Q: The target is a response regulator from Bacillota: METQQGKVLICDDSLLVRKKLKDILTSIGCEVFEARNGKEAVEVYQTSRPDLVFMDIVMPDTDGLEALKNLKAFDDQANVIMLSSLGTSDKLIQALKYGAADFIQKPYTVEQITQIVAKIAK

The starting nanobody, numbered sequentially along its chain, is: QVQLVESGGGLVQAGGSLRLSCAASGSIFSSYHIGWYRQAPGKQRDFLAVIFAFGTMLYADSVKGRFTISRDNAKNTAYLQMNSLKVEDTAVYYCAAIRPSGSGEAYWGQGTQVTVSS

Modelled complex:
């Protein structure tokens, strides 16, 4: 039985946030790639072709909505889960229109991440 | 490809409750998001709530705390529970099935009328 859950890209400008999420994903058997902004996320997506992307909505150089659009333009089947803080409903509605697969409100739990990975790793 | 039929509308007194249903013909793929919208006469269609394929729920501020969205994938049906209804909630209510694609594909039902009397 294959124990690896797949390839996951994390895009967030915070090292602490990426490390916490990476530790969770690694503990459940995922191979993890990282990006610090939306431009890096698109570049890493193109080379690593991950099964799942966790994308921060708000980042310094490129907002996550633009990155989502660019990822979907490259691969319309990209599974992008947006990471969000409370109170950004307009941005979440735009992410829905741009093809986001789901959202996670920060802070998240290990169980939430595990359930999402299980749904993608068919 | 996906056909949606709303039901459960009608006339209700202010302060009352209604539960709307949105039944899909055939099977609902687990990858669809299901949304509820409404349109009052002479106004644009307003977003109310969405339940994503993976289960996250979002609500418009105008209905948060009064409306609850849910889905039952086994029955290919989504629901909107509407409590504490106000006259301002009078509208035609629509459900939508939204594919998570860059084109923003959506399939709409024909709508169900909700009328809230004072």
């Amino acid at each position: 039985m294959e124990t690896q859950q797949g390839k996951v890209l994390i895009c967030d400008d915070s090292l602490l946030v990426r490390k916490k999420l990476k530790d969770i994903l690694t503990s459940i058997g995922c191979e993890v790639f990282e990006a610090r902004n939306g431009k890096e996320a698109v570049e890493v997506y193109q080379t690593s072709r991950p099964d799942l992307v966790f994308m921060d909505i708000v980042m310094p150089d490129t907002d996550g909505l633009e990155a989502l659009k660019n990822l979907k333009a490259f691969d319309d089947q990209a599974n992008v889960i947006m990471l969000s803080s409370l109170g950004t409903s307009d941005k979440l509605i735009q992410a829905l229109k741009y093809g986001a697969a789901d959202f996670i409100q920060k802070p998240y739990t290990v169980e939430q991440i595990t359930q999402i990975v299980a749904k993608i790793a068919k | 490809q996906v056909q949606l039929v709303e039901s459960g509308g009608g006339l209700v007194q202010a302060g009352g409750s209604l539960r709307l249903s949105c039944a899909a013909s055939g099977s609902i793929f687990s990858s669809y998001h299901i949304g509820w919208y409404r349109q009052a006469p002479g106004k644009q269609r307003d977003f109310l709530a969405v339940i994503f394929a993976f289960g996250t729920m979002l609500y418009a501020d105008s209905v948060k705390g009064r409306f609850t969205i849910s889905r039952d994938n086994a029955k290919n049906t989504a629901y909107l529970q509407m409590n504490s209804l106000k006259v301002e909630d009078t509208a035609v209510y629509y459900c939508a099935a939204i594919r998570p694609s860059g084109s923003g594909e959506a399939y709409w039902g024909q709508g169900t009328q909700v009328t809230v009397s004072s």

Every structure and outcome here is a computed prediction, not a laboratory measurement.

What is the expected binding outcome of S101E?

A: Probably diminished binding. Ser101, in the binder's CDR3, only grazes the target around Lys72, Asp76 and Gly99. With glutamate, no reliable pose emerges. A longer, negative side chain may sit badly near target Asp76, though there are no contacts to confirm this.

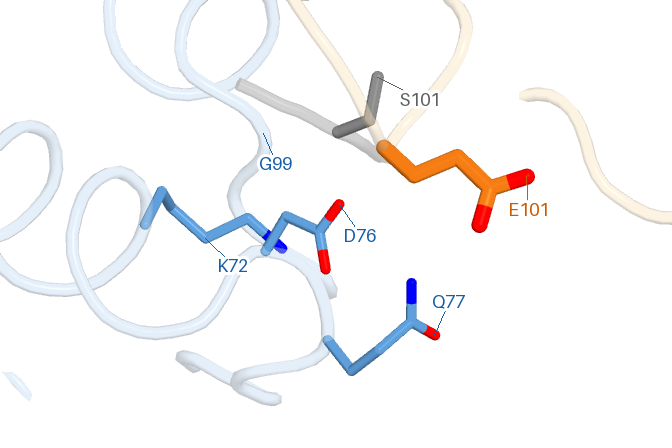
S101E near target Lys72, Asp76, Gln77 and Gly99, with the old side chain gray, the new one orange and target residues blue. In every panel, a dashed line is a polar contact in that particular model; a bond that most other predictions lack is treated as absent in the text.

Q: True or false: P100Q would cost the binder some of its binding.

A: False; it is predicted to gain binding. Pro100 in CDR3 makes a backbone hydrogen bond to target Lys72. Glutamine instead hydrogen-bonds to target Asp102 and Lys119 and packs against Lys119 and Ile120. Its reach and its amide, both a donor and an acceptor, plausibly suit this charged patch. The pose also shifts, rearranging contacts in CDR1 and CDR2, so the gain may not be purely local. This design becomes the reference.

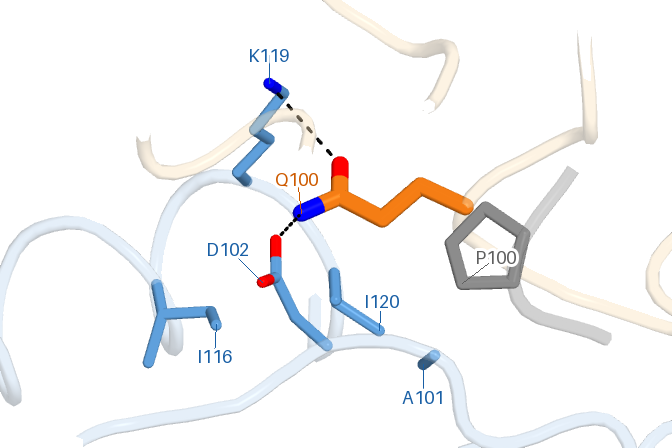
P100Q, with the old binder laid onto the new pose, beside target Asp102, Lys119 and Ile120.

Q: Should the L58F variant bind worse than the reference?

A: Yes, worse in the prediction. Leu58 in CDR2 rests against Leu92 on a target helix. Phenylalanine keeps that contact and reaches target Gly87, but binder Ser30 loses its hydrogen bond to target Lys119, and binder Gln100 stops packing there. The rigid ring may fit only by disturbing other parts of the interface.

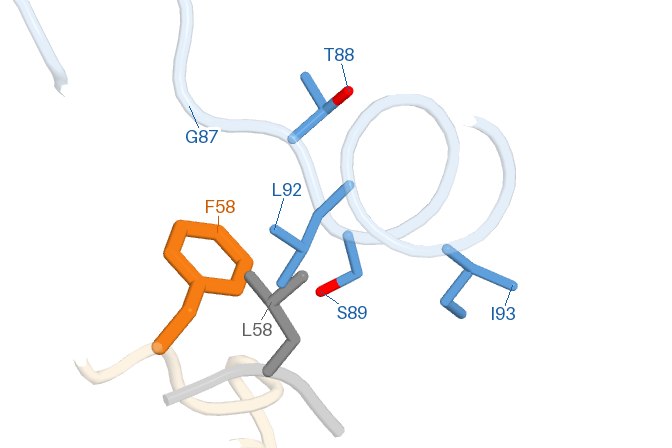
L58F beside target Gly87, Leu92 and Ile93.

Q: What is expected of F54L+S101T?

A: Probably improved binding. In CDR2, Phe54 lies against target Ile104, Gln112, Gln115 and Ile116. The smaller leucine packs on target Asp102 and Ile116 and keeps the backbone hydrogen bond to Asp102. In CDR3, threonine's extra methyl group accompanies closer packing on target Asn79 and Ile120, which serine only brushes, while binder Gln100 loses some packing. This round cannot divide the credit, and both edits enter the reference.

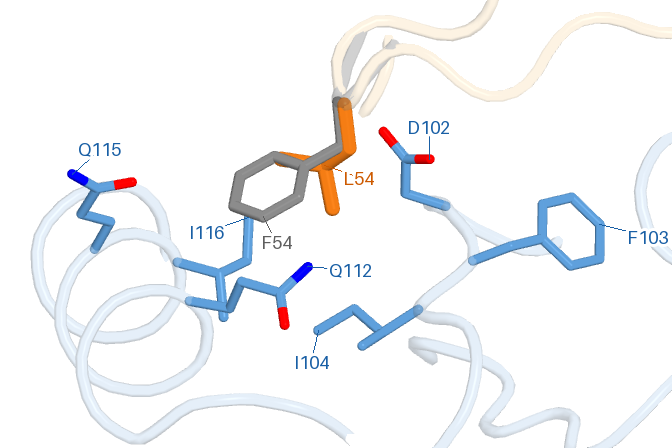
F54L beside target Asp102, Ile104, Gln112, Gln115 and Ile116.

Q: True or false: T56S would weaken binding.

A: False; the model has it gaining binding. In the reference, Thr56 in CDR2 has little contact with target Leu92 and Phe103. Serine hydrogen-bonds to target Asp102 and the Phe103 backbone, and packs on Phe103. The pose shifts, bringing binder His33 against target Leu96 and Ala101 and into a hydrogen bond with the Ala100 backbone.

Threonine makes the same hydrogen bonds in the starting design, so it is capable of them. Serine may simply reach this target strand more easily alongside the other edits. The reference now carries P100Q+F54L+S101T+T56S.

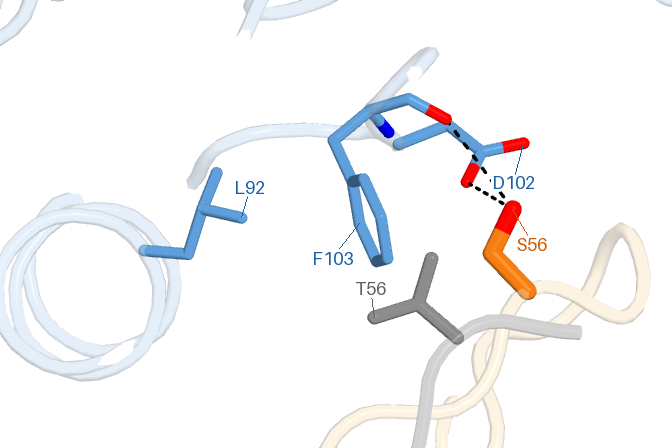
T56S beside target Leu92, Asp102 and Phe103.

Q: Would S103G be expected to bind worse than the reference?

A: Yes, worse. Ser103 in CDR3 skims target Asp76, Lys97, Tyr98 and Gly99, and glycine skims only Asp76 and Lys97. The loop gains contacts with target Asp76 but loses the hydrogen bonds from binder Thr101 to target Gln77 and from binder Gly102 to target Lys72. Glycine's flexibility may let the loop settle less favorably.

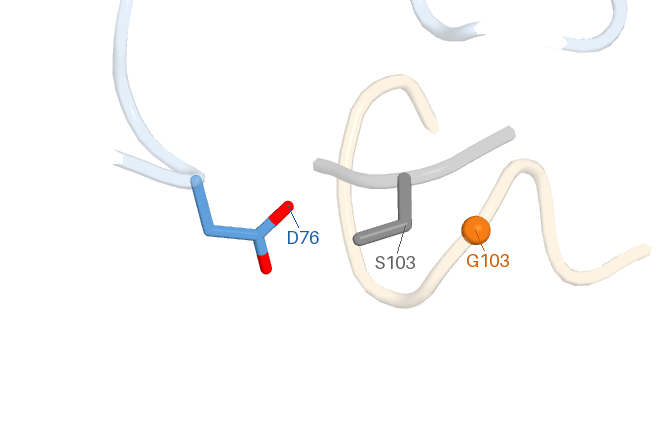
S103G near target Asp76.

Q: What is the likely outcome of G102A?

A: Probably diminished binding. The backbone of Gly102 in CDR3 hydrogen-bonds to target Lys72. Alanine packs on that lysine, its backbone bonds to target Asp76 instead, and binder Thr101 lets go of target Gln77. Despite new contacts elsewhere, even a methyl group seems to disturb the loop's preferred shape.

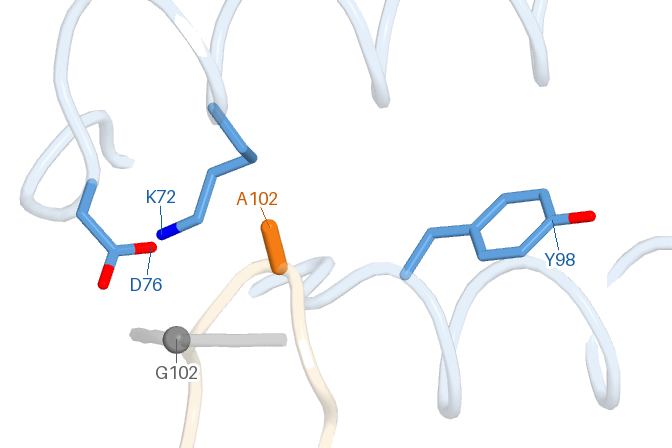
G102A, with the old binder laid onto the new pose, near target Lys72, Asp76 and Tyr98.

Q: True or false: F52R would cost the binder some binding.

A: True, and the predicted loss is large. Phe52 in CDR2 sits at the heart of the interface, against target Leu96, Ala101, Asp102 and Phe103. With arginine, no dependable pose is found. Although target Asp102 offers an opposite charge, the patch is mostly hydrophobic, and burying a charge there in place of a ring is probably costly.

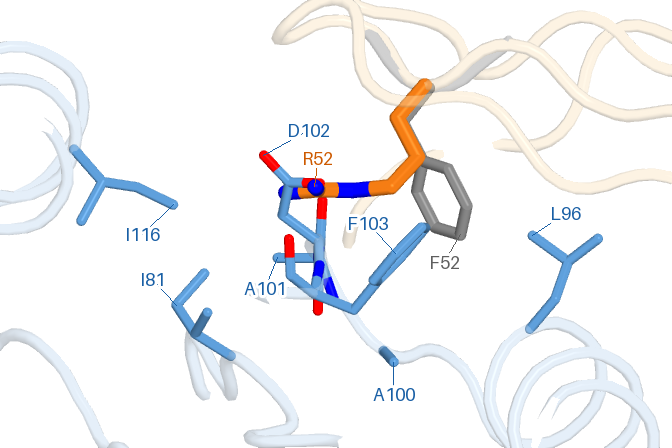
F52R, with the variant laid onto the earlier pose, among target Leu96, Ala101, Asp102 and Phe103.

Q: Should A53F bind worse than the reference?

A: Yes, it is predicted to be far worse. Ala53 in CDR2 has no consistent contact with the target. Phenylalanine reaches target Ala101, but binder Thr101 and Gly102 lose their hydrogen bonds to target Gln77 and Lys72. The ring may crowd CDR3, although the contacts do not explain the size of the drop.

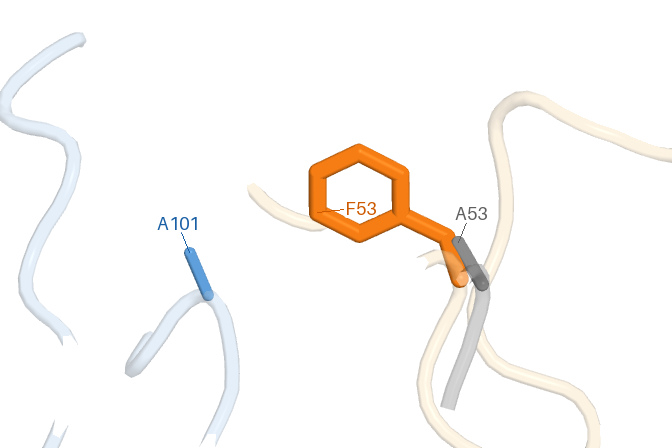
A53F beside target Ala101.

Q: What outcome is expected for S56F?

A: Probably weaker binding. Phenylalanine packs on target Leu92, Phe103 and Gln105, but has no hydroxyl to keep serine's hydrogen bonds to Asp102 and the Phe103 backbone. The pose shifts, and binder His33 gives up the contacts it gained with T56S. A small polar group appears to suit this strand better than extra hydrophobic surface.

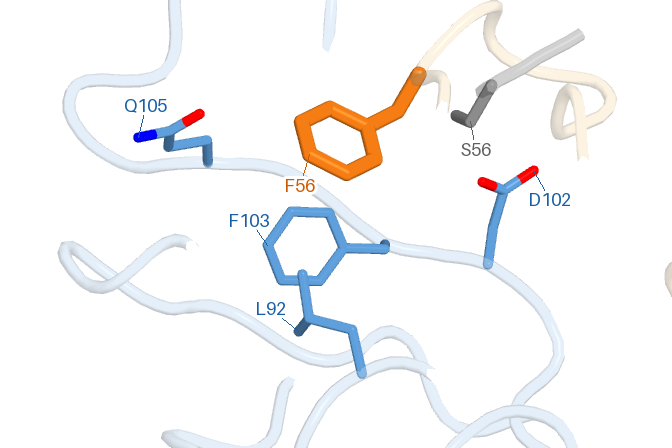
S56F beside target Leu92, Asp102, Phe103 and Gln105.

Q: True or false: T101S would reduce binding.

A: False; predicted binding is retained at about the same level, and the reference stays. Thr101 in CDR3 hydrogen-bonds to target Gln77, and serine keeps a link to it through its own backbone. The methyl group seems dispensable. That hints that F54L drove the gain from F54L+S101T, though the pose has shifted since that round.

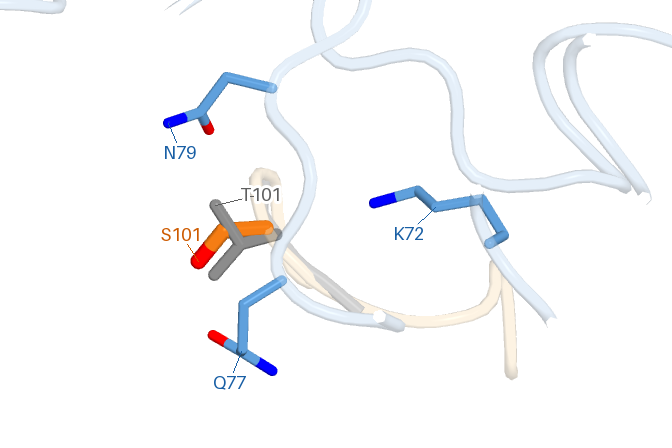
T101S near target Lys72, Gln77 and Asn79.

Q: Is I98W likely to bind worse than the reference?

A: Yes, far worse in the model. Ile98 in CDR3 packs on target Leu96, whereas tryptophan hardly reaches it. Binder His33 and Gln100 also lose their packing on target Ala101, and binder Leu58 loses target Ile93. The bulky indole probably keeps the surfaces from closing snugly.

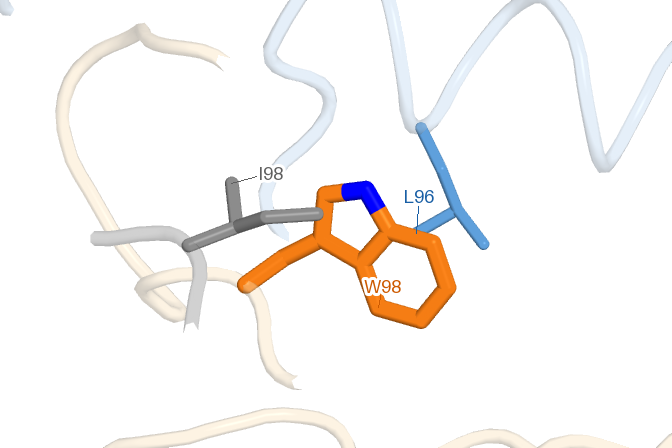
I98W beside target Leu96.

Q: What is the expected outcome of A53F+S103G?

A: Probably diminished binding. As in the separate edits, binder Phe53 gains target Ala101, and binder Gly103 has even less contact than serine. New backbone hydrogen bonds join CDR2 to target Lys119 and Asp102, but binder Thr101 and Gly102 again lose their bonds to target Gln77 and Lys72. The drop is milder than with A53F alone, perhaps because a looser CDR3 accommodates the ring.

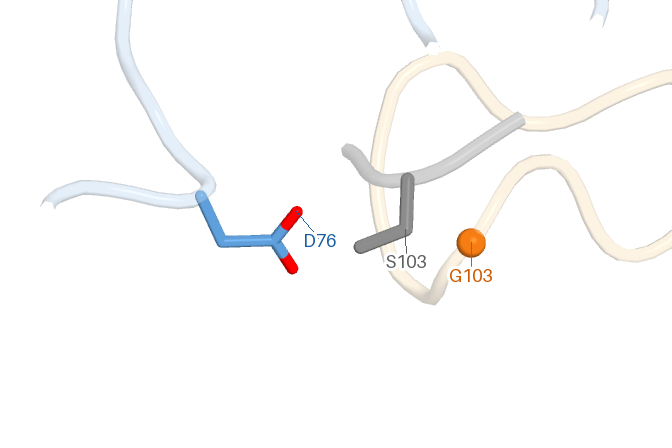
S103G, from the paired edit, near target Asp76.

Q: True or false: H33D would cost the binder some binding.

A: True; much of it is predicted to be lost. His33 in CDR1 packs on target Leu96 and Ala101 and hydrogen-bonds to the Ala100 backbone. Aspartate makes only glancing contact, and binder Ile98 also comes off target Leu96. A short, charged side chain probably cannot replace a ring that both covers hydrophobic surface and can donate a hydrogen bond.

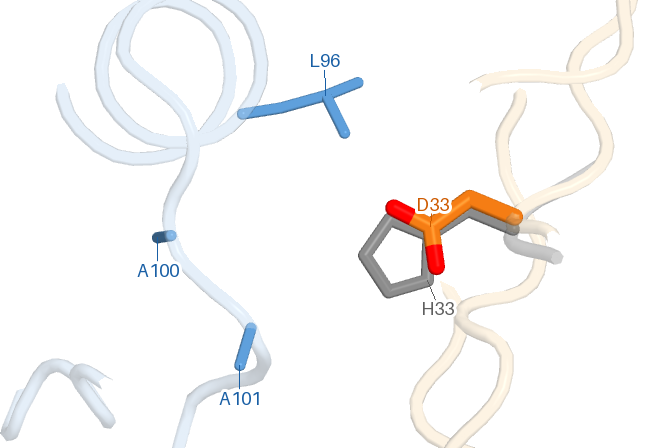
H33D beside target Leu96, Ala100 and Ala101.

Q: Should Y59A bind worse than the reference?

A: No, predicted binding is about the same, so the reference is unchanged. Neither tyrosine nor alanine at this CDR2 position touches the target consistently, which likely explains why removing the ring matters so little.

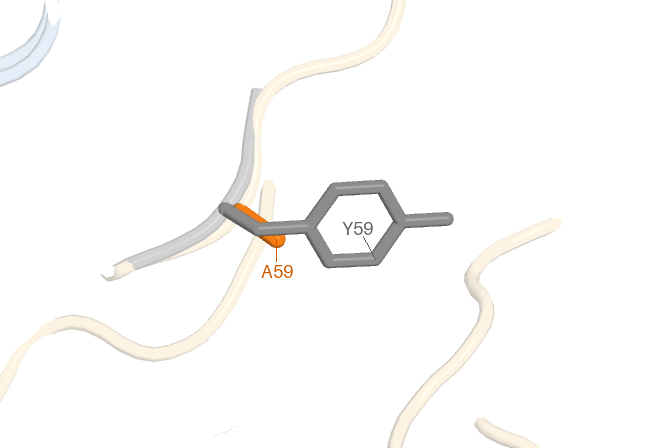
Y59A, with no target residue close enough to be drawn.

Q: What is the likely effect of S103H?

A: Probably diminished binding. Histidine packs on target Lys72 and Asp76, where the CDR3 serine makes only light contact, but binder Thr101 loses its hydrogen bond to target Gln77. Since glycine also fares worse, serine may matter more for the loop's shape than for direct contact.

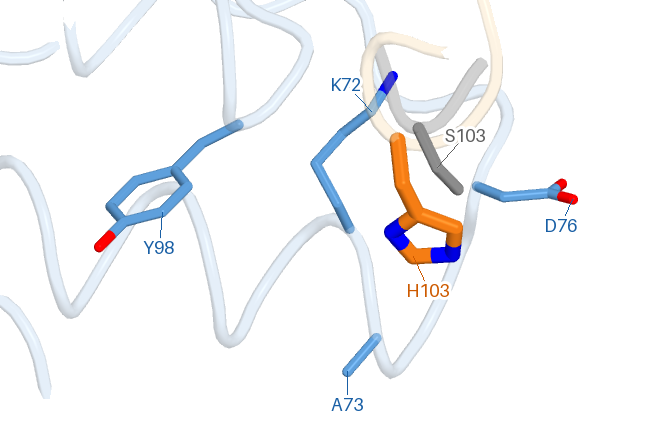
S103H near target Lys72, Ala73, Asp76 and Tyr98.

Q: True or false: A53F+Q100P would weaken binding.

A: True, by the prediction. Binder Phe53 again reaches target Ala101. Binder Gln100, which in the reference packs on that same alanine, gives way to a proline whose backbone bonds to target Lys72. Binder Thr101 and Gly102 move from target Gln77 and Lys72 toward Asp76. The loss is smaller than with A53F alone, possibly because phenylalanine and glutamine no longer compete for space.

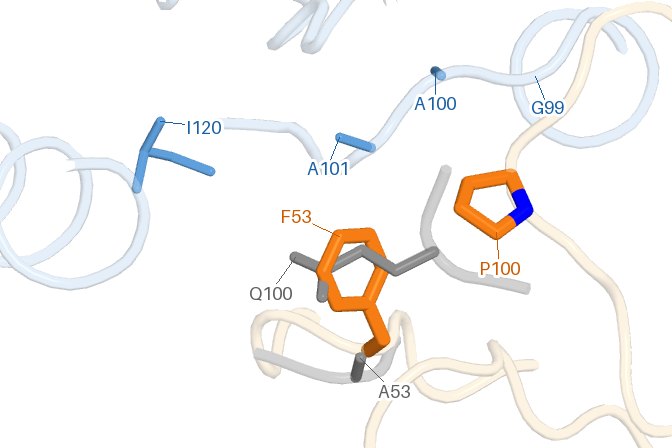
Q100P and A53F near target Gly99, Ala100, Ala101 and Ile120.

Q: Which design is best overall, and what does this target want from a binder?

A: The best carries F54L+T56S+P100Q+S101T. It is predicted to bind far better than the start, with a confidently modelled interface: QVQLVESGGGLVQAGGSLRLSCAASGSIFSSYHIGWYRQAPGKQRDFLAVIFALGSMLYADSVKGRFTISRDNAKNTAYLQMNSLKVEDTAVYYCAAIRQTGSGEAYWGQGTQVTVSS

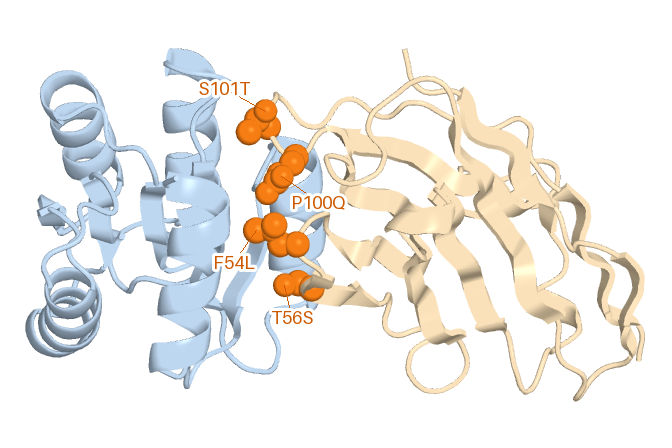
The whole final complex, with the target pale blue, the binder pale orange and the side chains that differ from the start as orange spheres.

The predictions favor a close hydrophobic fit over target Leu92, Ile93, Leu96, Ala101 and Phe103. On the binder, that means aromatic Phe52, the hydrogen-bonding ring of His33, and medium-sized aliphatic Leu58 and Ile98. Binder Phe47 and Val50 add packing, though neither is varied here.

Around that core, they favor a small hydroxyl side chain at binder position 56 to bond with the target's Asp102 and Phe103 strand. Binder Leu54, which ends up against target Asp102, Lys119 and Ile120, is favored with less certainty because it is never tested alone. In CDR3, they favor Gln100, threonine or serine at 101, Gly102 and Ser103, an arrangement that links the loop to target Gln77 and Lys72.

They disfavor the charges tried at binder positions 33, 52 and 101, and large rings at 53, 56, 58, 98 and 103, even where those rings add contacts. Binder position 59 tolerates alanine. One possible weakness remains untested: binder Asp61 lies close to the like charge of target Asp90.